Nanobody mutants against a YdhG-like protein

A tryptophan near the end of the target chain meets two of this nanobody's binding loops, CDR2 and CDR3. The target is a YdhG-like domain-containing protein from the Terrabacteria group.

Target sequence: METFEEFLETIENPDHREQTKKVLDWVSESYPELGQRIGWNQPMFTHHGTFILAFSTSKKHLAVSPEKAGIDYFADEIRKAGHDHSKMLVRFPWGKPVDYELLGKMIEFNIKDKAECTTFWRK

Starting nanobody: QVQLQESGGGLVQPGGSLRLSCAASGFTIDGHSMSWVRQAPGEGREWVSGIMADSDFTDYADSVKGRFTIARDNVKNTLYLLMDSLKSDDTAVYYCAKPKKVFYYDEIEEYDSWGQGTQVTVSS

Here is the predicted structure of the unmutated complex.
Amino acid sequence: METFEEFLETIENPDHREQTKKVLDWVSESYPELGQRIGWNQPMFTHHGTFILAFSTSKKHLAVSPEKAGIDYFADEIRKAGHDHSKMLVRFPWGKPVDYELLGKMIEFNIKDKAECTTFWRK
Amino acid sequence: QVQLQESGGGLVQPGGSLRLSCAASGFTIDGHSMSWVRQAPGEGREWVSGIMADSDFTDYADSVKGRFTIARDNVKNTLYLLMDSLKSDDTAVYYCAKPKKVFYYDEIEEYDSWGQGTQVTVSS
């Protein structure tokens, strides 16, 4: 798997596929400075070779990872917004709106916090 | 055909150390996230530690942080859990497990492969 379009083709439910495409397009258009790649069959956004944000899907949700540090930094906001989350993921159930404000905050946080990062992951 | 086989468990005194090994076959561990999970008698499964695919990123449950170290040897295709300063509360069966997806290393319900487990018993 090499492209975001190939990833989207793996999503069987057409409404889930359309929503996922909409979110990926939103990130691409809002943050054109981010690089794009596929890692572990998942769409990823990068900045200067470092990881910024990734998406994954399940039958129940669209998931986003800002790295563990991003989850930790926004933990109170995630809880106040009522989003389900793990150590690495925030989950947006299908059929409910995606929190684009949070996505923007996580992207901008990682761009700034990782400005001097020289490795794909935080050390 | 994916197989995980744990070894290195045993009986140890409080404050002691053990190294658990998990030999993997049917896939390369470097390309996957890997996890250790434990289950104490009469309790549910508890996530212990994870290591991300193709990286040195590791994470630990609060109960073991600073005492346990997860590592892998890509040449031997083997995952390790180095356990120091063991306590009686660490007594459990320890499982090596493979998450379905890289970011789900701490989500036990999202694992597609499990070893048979190795018993660790910490008693004086």

All structures and outcomes here are computed, and none has been confirmed by experiment. Numbering runs sequentially along each chain, without an antibody scheme, so that tryptophan is target W121. Every mutation is in the binder, and each mutant is compared with the parent sequence, the best design up to that point.

1. Q: In CDR2, M52 rests against target M88 and W121. Could you estimate whether M52W strengthens, weakens or preserves binding? A: Weakens, by this prediction. Tryptophan keeps both partners, but binder D54 loses its hydrogen bond to target W40, suggesting that the larger ring displaces the loop.

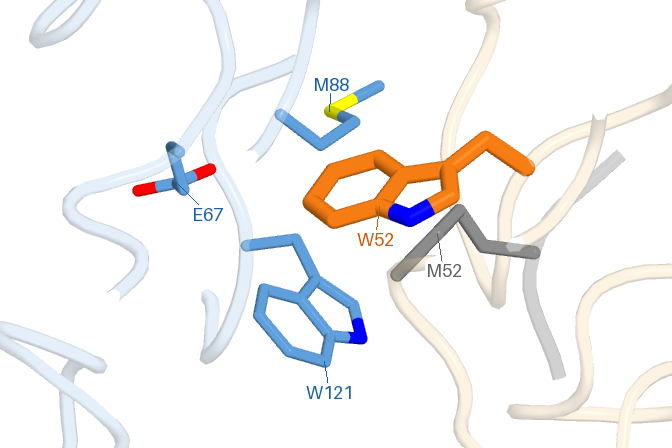
M52W, with the old side chain gray, the new one orange, and target E67, M88 and W121 blue. Each close-up shows one of several predicted models, with close polar atoms joined by dashes; the description keeps to bonds found in a majority of the models.

2. Q: In CDR3, F103 sits among target Q42, M44, F51, A54, S65, M88, L89 and W121. Tighter or looser predicted binding after F103Y? A: Much looser. The mutant cannot be placed reliably on the target. This largely nonpolar pocket probably lacks room or a partner for the added hydroxyl.

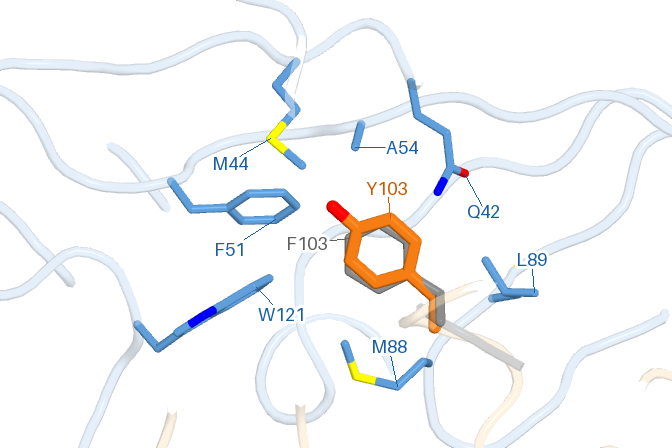
F103Y with target residues including M44, F51, M88 and W121.

3. Q: Is predicted binding impaired by F103I, in the same pocket? A: Yes, severely. No dependable complex emerges. Isoleucine is also hydrophobic, so the pocket seems to need the ring's size and flat shape as well.

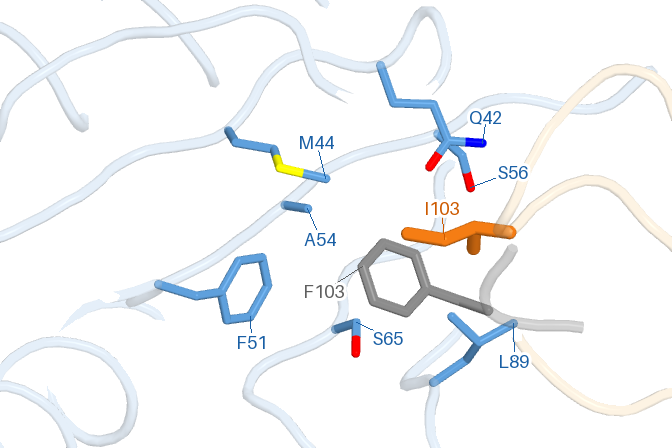
F103I with target residues including M44, F51, A54 and L89.

4. Q: In CDR3, V102 touches target W40. Could you assess whether V102I makes a better or a worse binder? A: A better binder, as modelled. Isoleucine keeps that contact and reaches target W121, although binder F103 loses touch with target Q42. The extra carbon probably helps span the two tryptophans. V102I is carried forward.

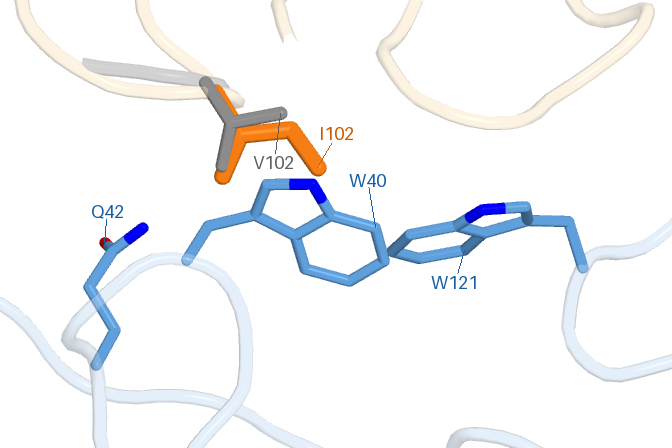
V102I beside target W40, Q42 and W121.

5. Q: In CDR2, M52 contacts target M88 and W121, while F57 lies against target K68. How does M52L/F57I stack up against the parent sequence on predicted binding? A: Ahead of it. L52 retains the methionine's partners, and I57 trades target K68 for W121. Aliphatic side chains may fit better around that tryptophan, but neither mutation can be credited alone. Both are kept.

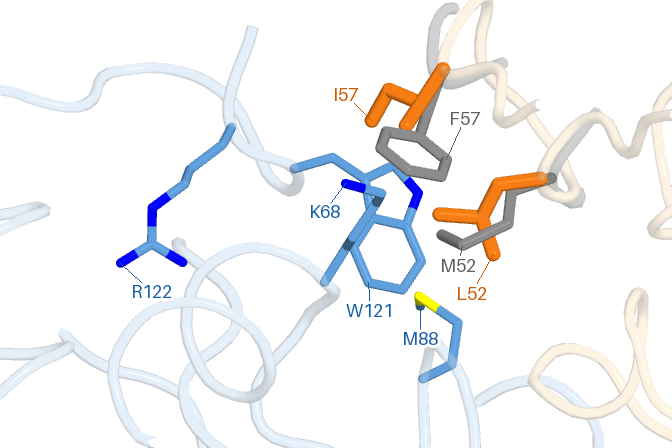
M52L/F57I with target K68, M88, W121 and R122.

6. Q: In CDR3, Y105 leans on target M88. Would you expect Y105V to loosen the binder's hold? A: Yes, it is predicted to loosen. Valine touches target S86 and L89 instead. Binder K101 and Y104 gain contacts, but F103 loses target M44 and A54, so the loop may shift at the pocket's expense.

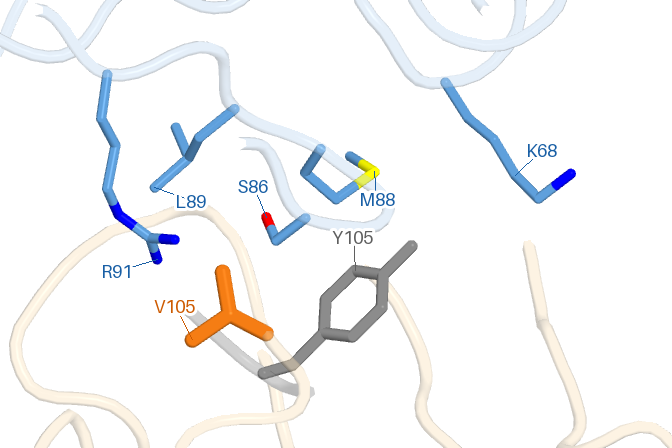
Y105V with target residues including S86, M88 and L89.

7. Q: In CDR3, D106 touches target K87 and hydrogen-bonds to its backbone. What is your best estimate: does D106G strengthen, weaken or preserve binding? A: Weakens it greatly, by this prediction. The bound arrangement becomes uncertain. Glycine removes the hydrogen-bonding side chain and adds flexibility, and either could unsettle the loop.

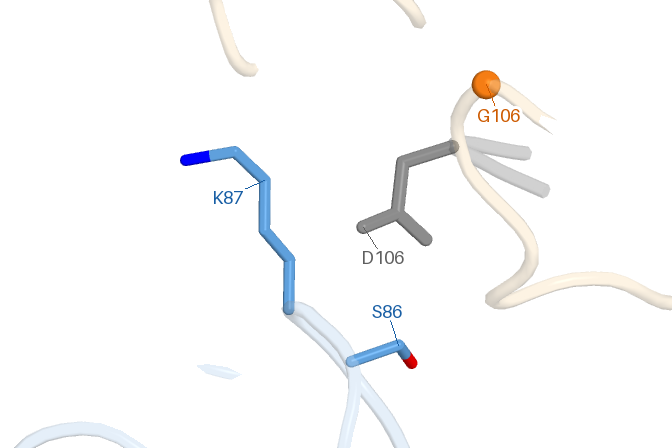
D106G overlaid on the parent's pose, beside target S86 and K87.

8. Q: Binder Y105 still rests on target M88. Tighter or looser predicted binding after Y105I? A: Tighter. Isoleucine stays on M88, while binder S55 gains contact with target W121, and binder I57 with target E67 and K68. It may offer the reach that valine lacks without tyrosine's bulk, letting CDR2 settle closer. Y105I joins the parent sequence.

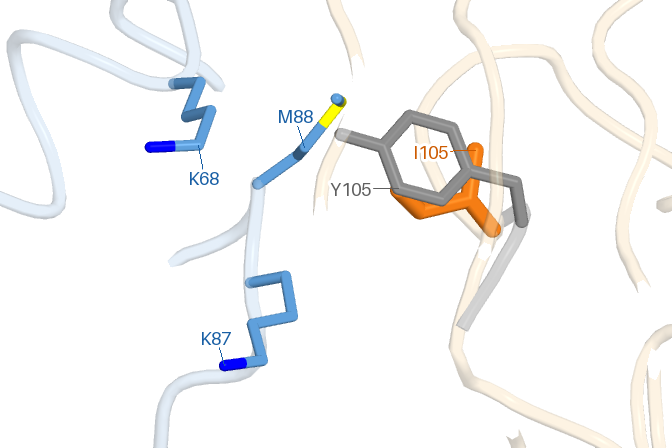
Y105I near target K68, K87 and M88.

9. Q: Binder F103 fills the nonpolar pocket, and D106 touches target S86 and K87, bonding to the latter's backbone. Is modelled binding impaired by F103I/D106E? A: Yes, heavily. There is no trustworthy structure from which to read contacts. F103I is damaging alone and could explain the result, leaving the effect of D106E unknown.

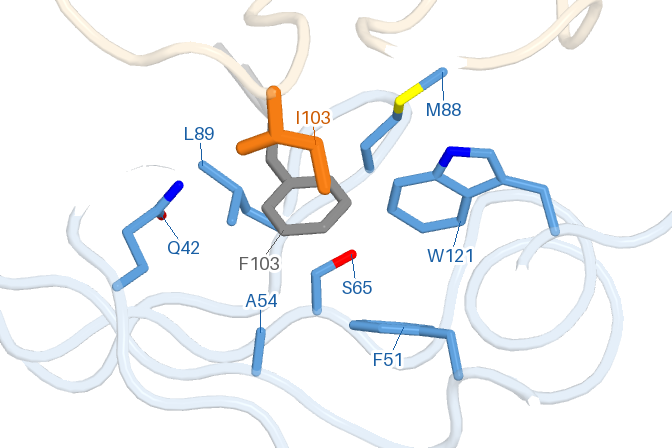
F103I from the double mutant, overlaid on the parent's pose, with target residues including F51, M88 and W121.

10. Q: Binder F103 contacts target M44, F51, A54, S65, M88, L89 and W121. Could I trouble you to assess whether F103N makes a better or a worse binder? A: A far worse one, as computed. Of those partners, asparagine keeps only S65, M88 and L89, and the CDR2 contacts gained with Y105I disappear. New contacts elsewhere apparently cannot compensate for a small, polar side chain in this pocket.

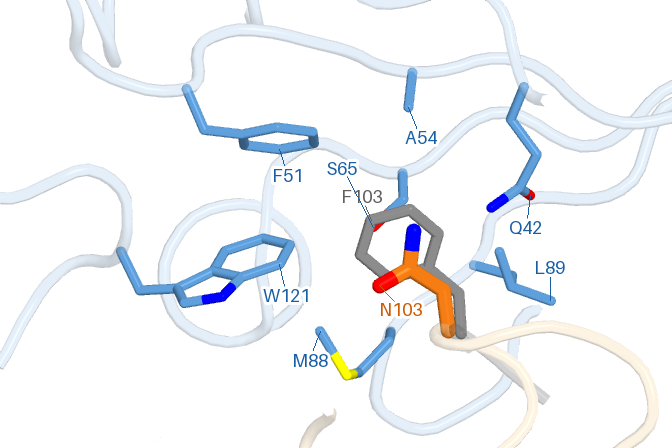
F103N with target residues including F51, S65, M88 and L89.

11. Q: In CDR2, D59 forms salt bridges with target K68 and K87 but lies near the like charge of target D72. How does D59Q compare with the parent sequence on predicted binding? A: It falls behind. Glutamine touches both lysines and target M88 without forming salt bridges, and binder S55 and I57 lose contacts. Attraction to the lysines probably outweighs repulsion from D72.

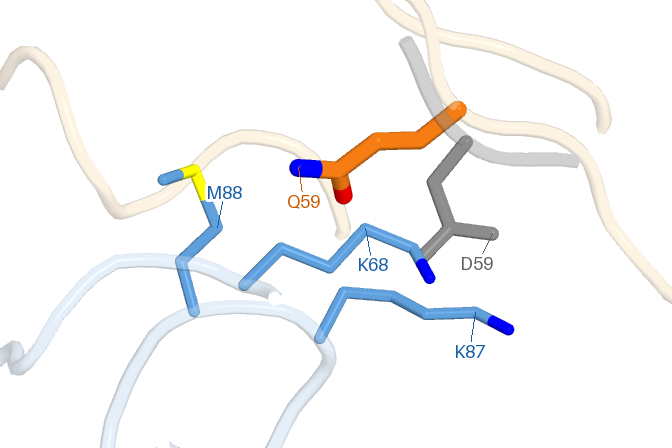
D59Q beside target K68, K87 and M88.

12. Q: In CDR3, Y104 hydrogen-bonds to target S56 and H61 and touches L89, while binder D106 sits against target S86 and K87. Would you expect Y104W/D106Q to loosen the hold? A: Yes, the predicted hold loosens sharply. No reliable placement is found. Larger side chains may disrupt the hydrogen bonds at both positions, though their effects cannot be separated.

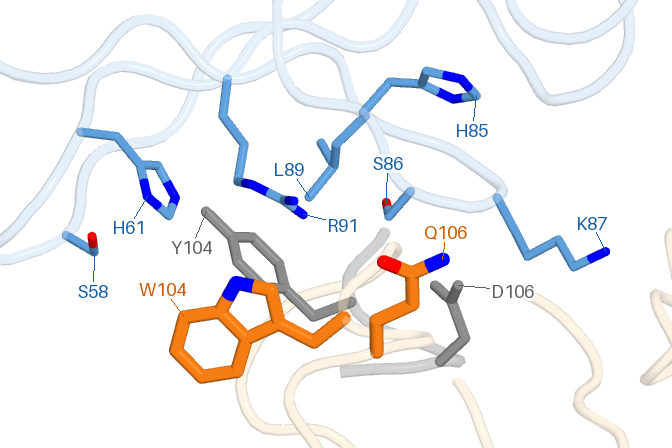
Y104W/D106Q overlaid on the parent's pose, with target residues including H61, S86, K87 and L89.

13. Q: In CDR2, D54 lies against target W40. Could you estimate whether D54F strengthens, weakens or preserves binding? A: Weakens it substantially, by this prediction. Phenylalanine only grazes target W40 and W121, and binder I57 loses target E67. The ring seems to find nowhere to bury itself, despite its aromatic neighbours.

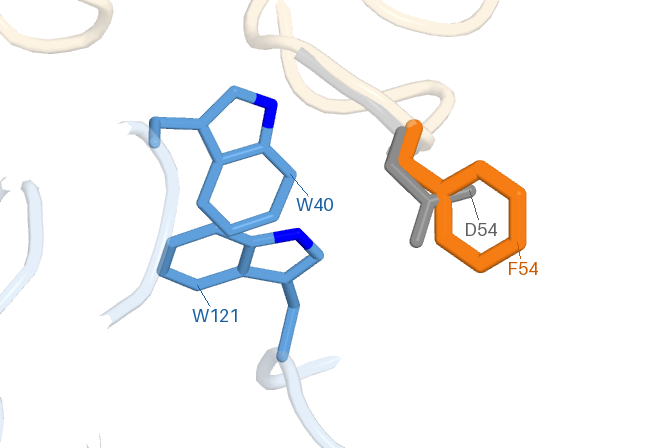
D54F with target W40 and W121.

14. Q: In CDR2, A53 touches target W40, and its backbone hydrogen-bonds to target W121. Tighter or looser predicted binding after A53M? A: Looser. Methionine still touches W40, but the backbone bond is gone. Binder G31 and D54 also lose their contacts with W40, and F103 loses target M44. The longer side chain probably holds the loop away from the surface.

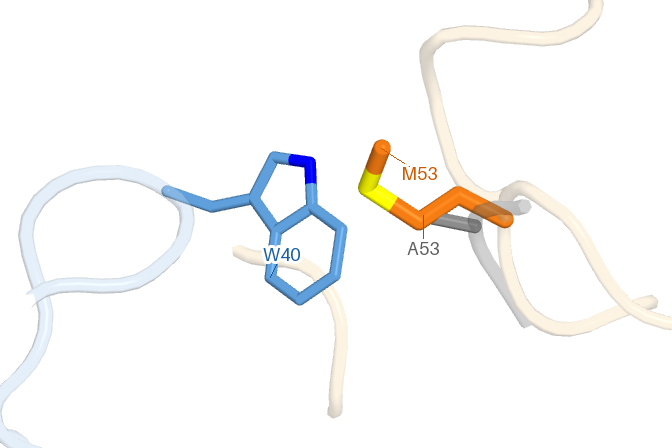
A53M beside target W40.

15. Q: Binder I102 spans target W40 and W121. Is computed binding impaired by I102W? A: Yes, greatly. The complex cannot be modelled with confidence. The space between the target's tryptophans probably accepts the small step from valine to isoleucine but not a double ring.

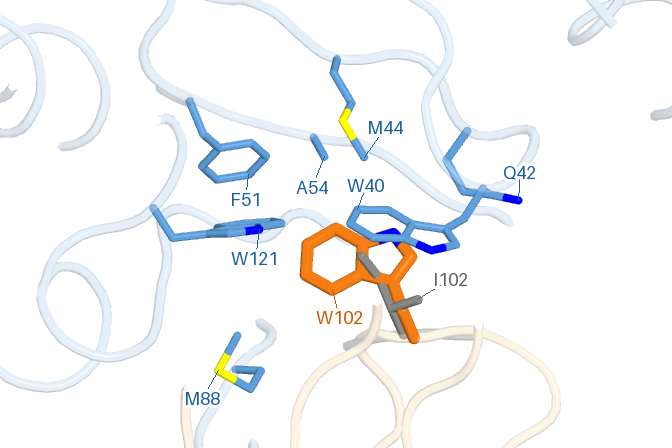
I102W with target residues including W40, M44, F51 and W121.

The best design overall carries M52L/F57I/V102I/Y105I and has a confidently modelled interface, with predicted binding far better than that of the starting nanobody.

Final sequence: QVQLQESGGGLVQPGGSLRLSCAASGFTIDGHSMSWVRQAPGEGREWVSGILADSDITDYADSVKGRFTIARDNVKNTLYLLMDSLKSDDTAVYYCAKPKKIFYIDEIEEYDSWGQGTQVTVSS

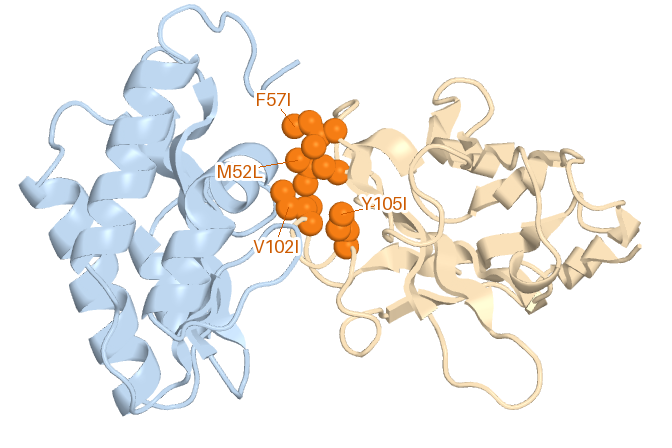
The final complex, with the target pale blue, the binder pale orange, and side chains that differ from the start as orange spheres.

The predictions favor a binder built around F103, seated in the pocket lined by target M44, F51, M88, L89 and W121. Around it they favor medium-sized aliphatic side chains: isoleucine at 102 against the target's two tryptophans, isoleucine at 105 against target M88, and the L52/I57 pair beside target W121. Binder position 53 does better small, which appears to let the backbone approach the target.

At the polar rim, the predictions favor binder D59 between target K68 and K87, and binder D106 at the backbone of K87. Binder Y104 adds hydrogen bonds and E107 forms a salt bridge with target R91, though neither is tested alone. The changes to avoid in the binder are tyrosine, isoleucine or asparagine at 103, bulky replacements at 52, 53, 54 or 102, valine at 105, glycine at 106, and loss of the negative charge at 59.